The nanobody in this run covered a patch of a DUF779 domain-containing protein from Helicobacter. That surface, made of strands, a short helical segment and loops, mixes aromatic rings with charged side chains.

Target sequence: MRVLLMGVPKVILTEEARALIQELKASHPDFIFYQSCGCCDGSVVYVYDRADFKLGDNDICLGSVGGVEFYMHKNQYAYQKHTQLILSVKPIEASEYSLEYGMGKSFEIKSRLFTSEELKAIEQEII

Starting nanobody: EVQLVESGGGVVQPGGSLRLSCVASRITYELYIMAWYRQTPGNQRDWLATIFRTGRTNYADSVKGRFTVSRDNAKNTVYLQMNSLRPEDTALYYCRDVEYDYWGQGTLVTVSS

Residues are numbered sequentially along each chain, not by an antibody numbering scheme. All structures and binding effects described here were computed, and none was measured.

At the start, the binder's CDR1 lay against target Y48 and the D52, F53, K54 stretch, while CDR2 gathered around target D52. Target Y97 met side chains from CDR2, CDR3 and the framework. Each variant was made from the working design, the best one so far, and compared with it.

## Y32G in CDR1

Introducing Y32G into the binder decreased its predicted affinity. Binder Y32 had rested against target D52, F53 and K54, and with glycine there the complex could not be placed reliably. Glycine has no side chain and loosens a loop, so lost packing and added flexibility may both have contributed.

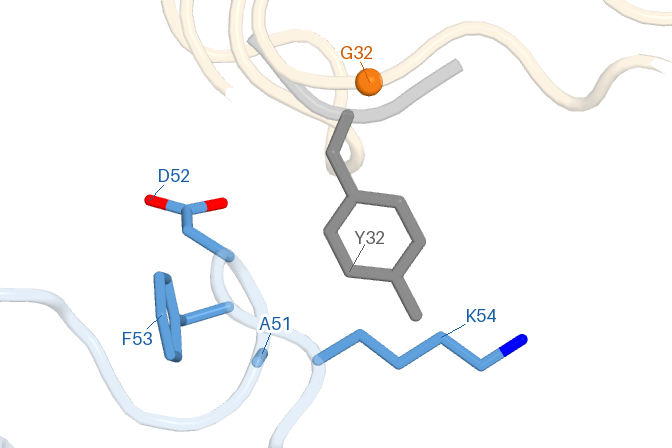
Y32G beside target A51, D52, F53 and K54, with the old side chain in gray, the new one in orange and target residues in blue. In every panel, a dashed line is a polar contact in that particular model; the text follows the consensus of the predictions, so the two can differ.

## T54K in CDR2

In terms of predicted binding, T54K was a large step backward. Binder T54 had fitted against target A51 and D52, hydrogen bonding to D52 through both backbone and side chain. The lysine variant gave no dependable binding arrangement. A positive charge near an aspartate sounds attractive, but a long lysine probably cannot reproduce the close geometry of a threonine hydroxyl.

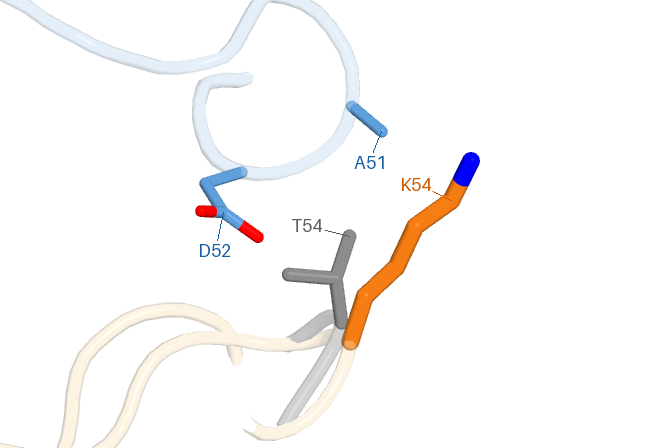
T54K with target A51 and D52.

## V98K in CDR3

For V98K, the computation gave tighter binding. Binder V98 had touched only target Y97, whereas lysine reached Y46 as well, and binder I33 and A35 also settled against Y97. Lysine's long hydrocarbon stem can lie along aromatic rings, which may explain the gain. This variant became the working design.

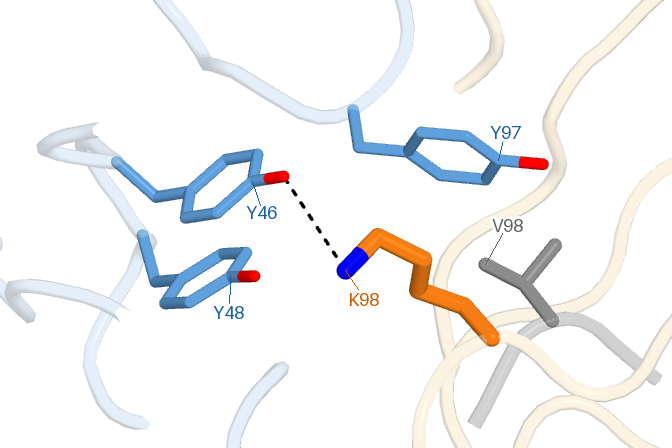
V98K with target Y46, Y48 and Y97.

## R56G in CDR2

My read on R56G, from the prediction, was probably no real difference. Binder R56 had formed a salt bridge with target D52 and leaned on L99. Glycine did neither, though the backbone of binder R53 picked up a hydrogen bond to D52. Exposed salt bridges often contribute little, because water competes for both charges. The working design kept R56.

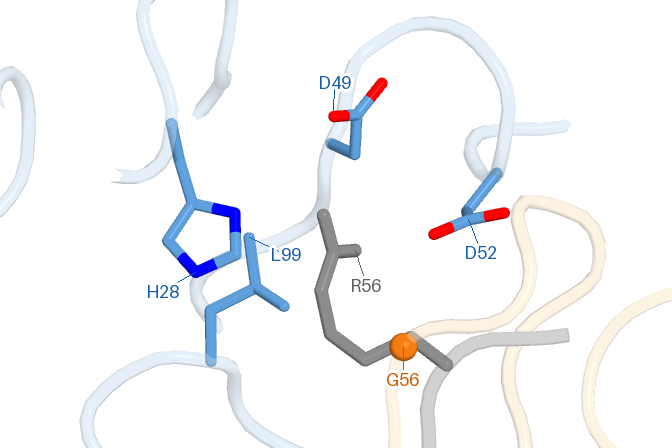
R56G with target H28, D49, D52 and L99.

## E99Q in CDR3

With E99Q engineered in, the binder was predicted to be a tighter partner. Binder E99 had made no lasting contact, but glutamine nestled against target F53 and K54 and hydrogen bonded to the K54 backbone. A neutral amide can donate a hydrogen bond and is easier to bury than a carboxylate, which plausibly suited this site.

Elsewhere, binder I33 reached target D52 and the R53 backbone bonded to it, while binder T50 lost its bond to the target E96 backbone. Q99 joined K98 in the working design.

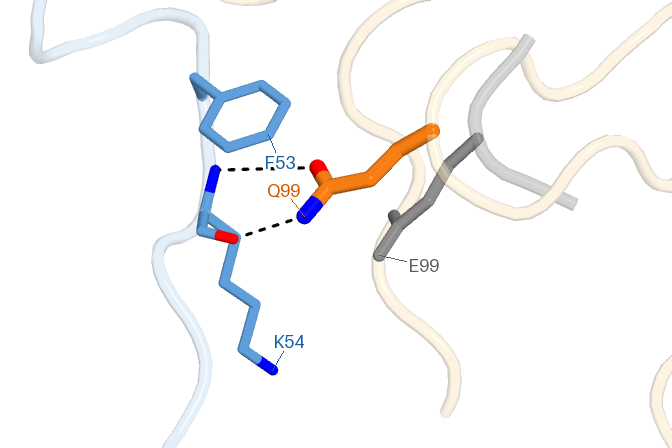
E99Q with target F53 and K54.

## K98V in CDR3

Introducing K98V sharply decreased predicted affinity. In the working design, binder K98 lay against target Y46 and Y97 and also hydrogen bonded to Y46. Valine kept only the Y97 contact, and binder I33 lost touch with Y97. This reversal supported the idea that position 98 benefits from a longer reach, and lysine stayed.

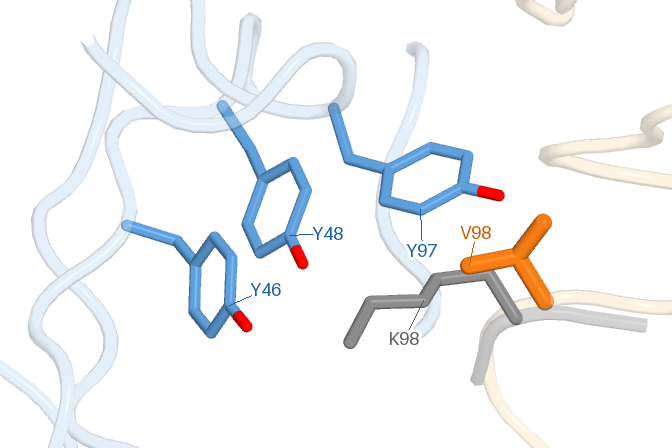
K98V with target Y46, Y48 and Y97.

## A35W+T50S in CDR1 and CDR2

For modelled binding, A35W+T50S was a major step back. Binder A35 and T50 had both sat against target Y97, and the variant could not be positioned with confidence. Tryptophan may have crowded that ring, or serine may have offered it too little surface. The paired edits leave the cause unresolved.

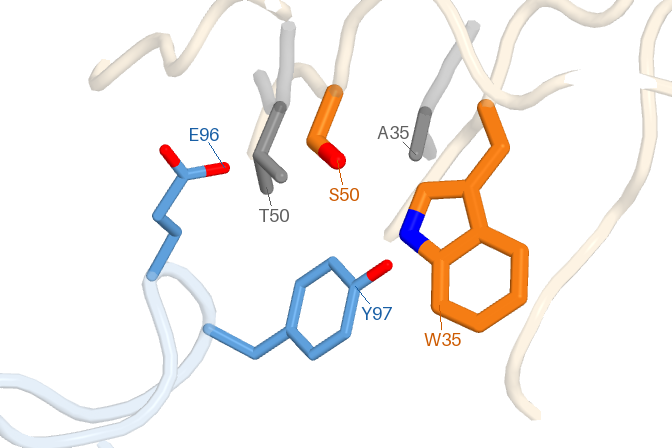
A35W+T50S with target E96 and Y97.

## F52L in CDR2

Computed binding for F52L was much weaker. Binder F52 had spanned target D52 and Y97, but leucine touched only D52. Although leucine is also hydrophobic, it lacks the flat, extended ring that apparently bridged these two parts of the surface.

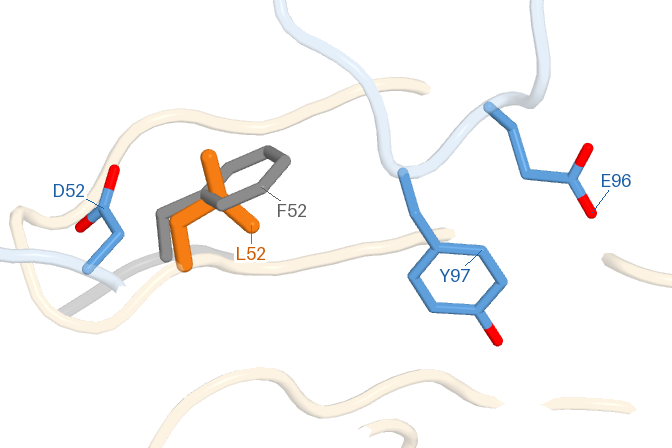
F52L with target D52, E96 and Y97.

## Y32Q in CDR1

I read the prediction for Y32Q as a probable large loss in affinity. Of the tyrosine's partners, target D52, F53 and K54, glutamine retained only K54. Binder I33 lost its contact with D52, and binder R53 and T54 lost their backbone bonds to it.

Binder E30 gained a salt bridge to target K54, and R53 found new contacts with target A51 and D52, but these evidently did not compensate. The ring at 32 may help hold neighbouring residues in register.

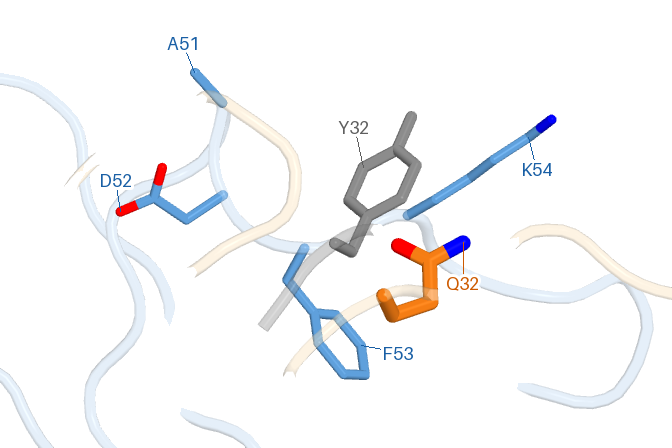
Y32Q with target A51, D52, F53 and K54.

## T50Y+F52P+Q99E in CDR2 and CDR3

Carrying T50Y+F52P+Q99E, the binder was expected to be a far looser partner. No reliable arrangement emerged to replace the contacts of binder T50 with target Y97, F52 with D52 and Y97, and Q99 with F53 and K54. The edits added bulk, swapped a ring for a backbone-constraining proline and undid an earlier gain, so no single one can be blamed.

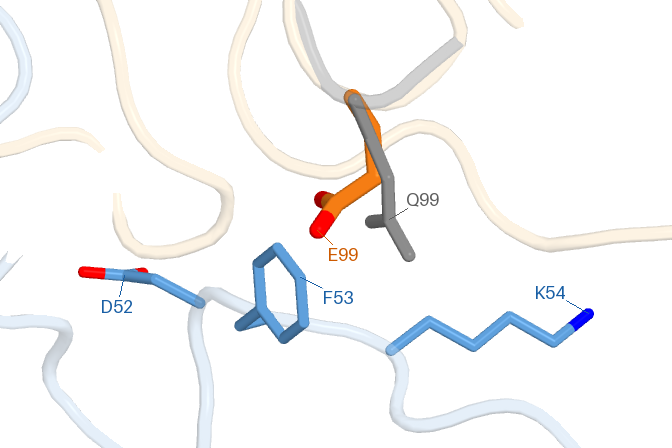
Q99E with target D52, F53 and K54, the variant laid onto the earlier design's pose.

## Y32F+I33M in CDR1

Introducing Y32F+I33M increased predicted affinity. Binder F32 kept the tyrosine's contacts with target D52, F53 and K54, suggesting that they did not require the hydroxyl. Binder I33 had touched target Y48, D52 and Y97, whereas methionine lay against Y48 and F53. Its flexible, sulfur-containing chain is generally well suited to aromatic neighbours.

Binder R53 gained a hydrogen bond to the target A51 backbone, while binder T54 lost contact with A51. Neither edit was tested alone, and both entered the working design.

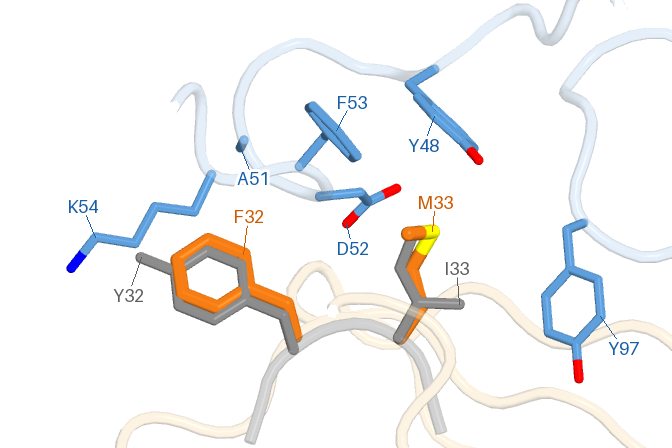
Y32F+I33M with target Y48, A51, D52, F53, K54 and Y97.

## Y29D+F32Y+T50V in CDR1 and CDR2

In predicted binding, Y29D+F32Y+T50V was an improvement over the working design. Binder Y29 had no stable partner, but aspartate formed a salt bridge with target K54. The restored Y32 touched the same residues as phenylalanine had. Binder V50 sat against target Y97 as threonine had, with a similar shape but a methyl in place of the hydroxyl.

Binder T54 regained target A51, and binder K98 no longer rested on target Y46. The credit could not be divided among the three edits, and all were carried forward.

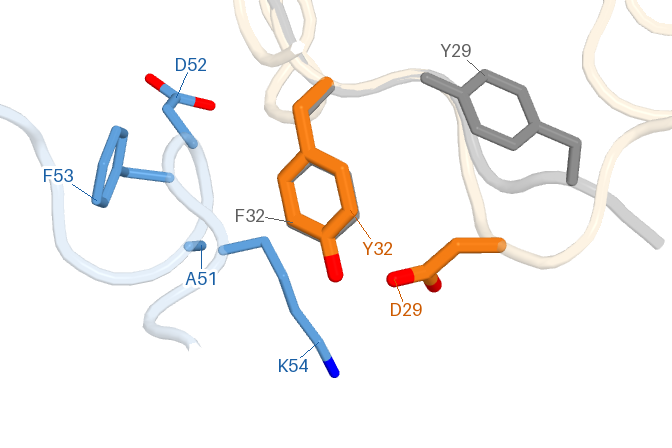
F32Y and Y29D with target A51, D52, F53 and K54.

## Y32N in CDR1

The calculation for Y32N gave much weaker binding. Asparagine only grazed target D52, F53 and K54, where tyrosine had been well seated. Binder R53 exchanged its backbone bond to D52 for simple packing, binder R56 lost target L99, and binder Q99 lost its packing against K54. As with glycine and glutamine, the missing aromatic surface was the likely cause.

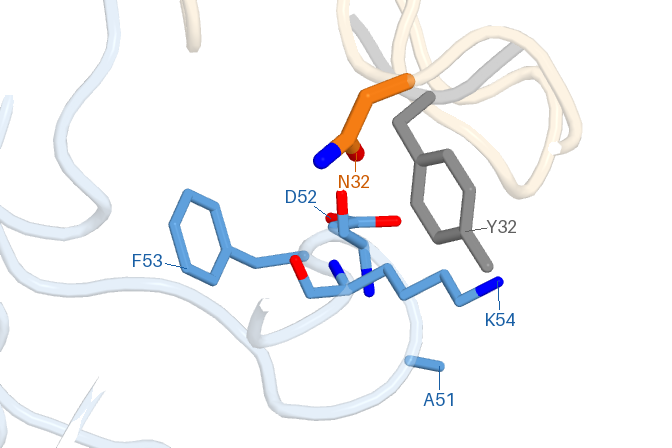
Y32N with target A51, D52, F53 and K54.

## R53T+R96G in CDR2 and CDR3

My reading of the modelled R53T+R96G variant was probably a substantial loss in affinity. Threonine at binder position 53 preserved the backbone bond to target D52 but lost the arginine's bond to the A51 backbone. Binder R96 had only brushed target Y97, and glycine made no stable contact. The salt bridge from binder D29 to target K54 also disappeared. These modest changes do not clearly explain so large a drop, or show which edit caused it.

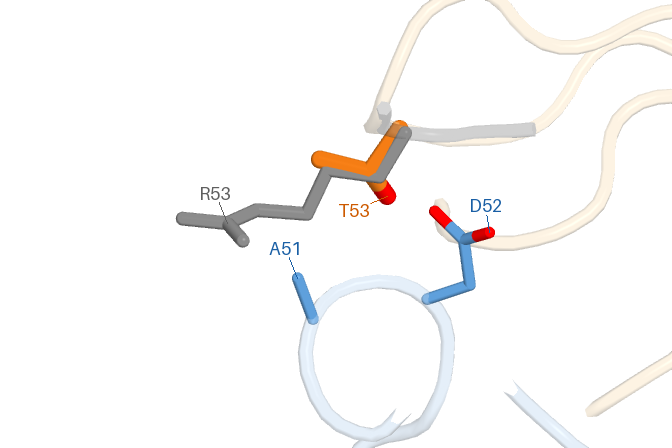
R53T with target A51 and D52.

## D29P in CDR1

With D29P in place, the binder was predicted to be an essentially unchanged partner. Proline gave up the salt bridge between binder D29 and target K54 without making a lasting contact of its own. That suggests the bridge was dispensable, and probably not the main source of the gain when D29 arrived. The working design retained D29.

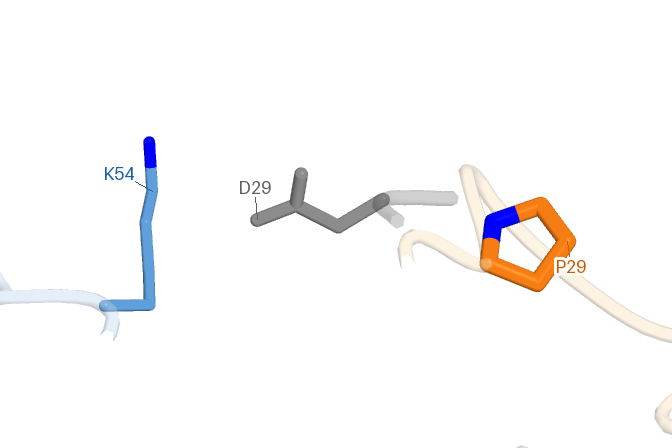
D29P with target K54.

## V50Y in CDR2

Introducing V50Y greatly decreased predicted affinity. Binder V50 had touched target Y97, and tyrosine reached both E96 and Y97. However, binder A35 lost its contact with Y97, and binder Y37 lost its hydrogen bond to it. The larger ring probably disturbed the seating of Y97, so the extra contact came at a cost. Valine stayed.

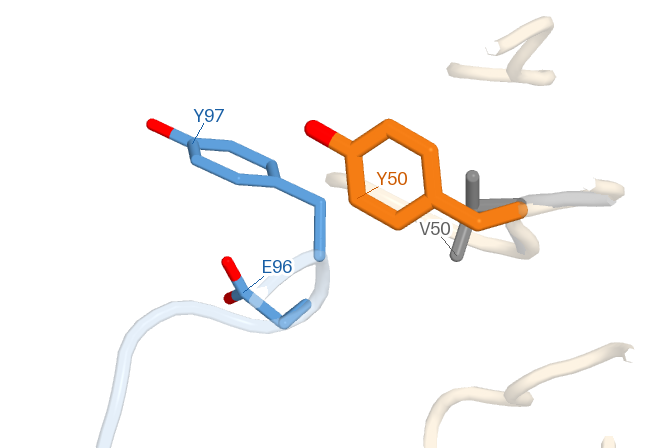
V50Y with target E96 and Y97.

## The resulting design

The best design overall came from the Y29D+F32Y+T50V variant and differed from the start by Y29D+I33M+T50V+V98K+E99Q. Its predicted binding was far better than the starting nanobody's, and its interface was modelled with confidence.

Final sequence: EVQLVESGGGVVQPGGSLRLSCVASRITDELYMMAWYRQTPGNQRDWLAVIFRTGRTNYADSVKGRFTVSRDNAKNTVYLQMNSLRPEDTALYYCRDKQYDYWGQGTLVTVSS

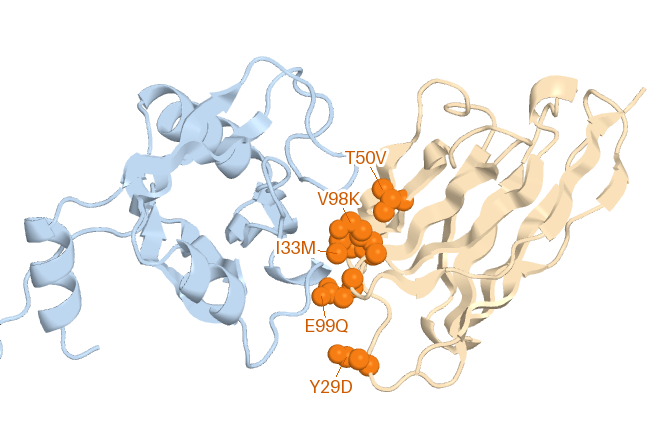
The whole final complex, with the target in pale blue, the binder in pale orange and side chains that differ from the start as orange spheres.

## What this target wants

The predictions favored a close fit at two sites. The first was target A51 through K54. Here they favored an aromatic ring at binder position 32, threonine at 54 to hydrogen bond with D52, and glutamine over glutamate at 99 to meet F53 and the K54 backbone. Methionine at 33 and arginine at 53 belonged to the best design, though neither was tested in isolation.

The second site was target Y97. The predictions favored phenylalanine at binder position 52, bridging to D52, and lysine over valine at 98. They also favored a compact side chain at 50, alongside A35 and the hydrogen bond from Y37. Binder W47 and N58 extended the interface to target E96 and Y101, but were never varied.

The changes to avoid, by these predictions, were removing the ring at 32 or 52, putting lysine at 54, and adding bulk at 50, and possibly at 35. The salt bridges from binder positions 29 and 56 could each be removed with little computed effect, so well-fitted packing and close hydrogen bonds appeared to matter more than those charge pairs.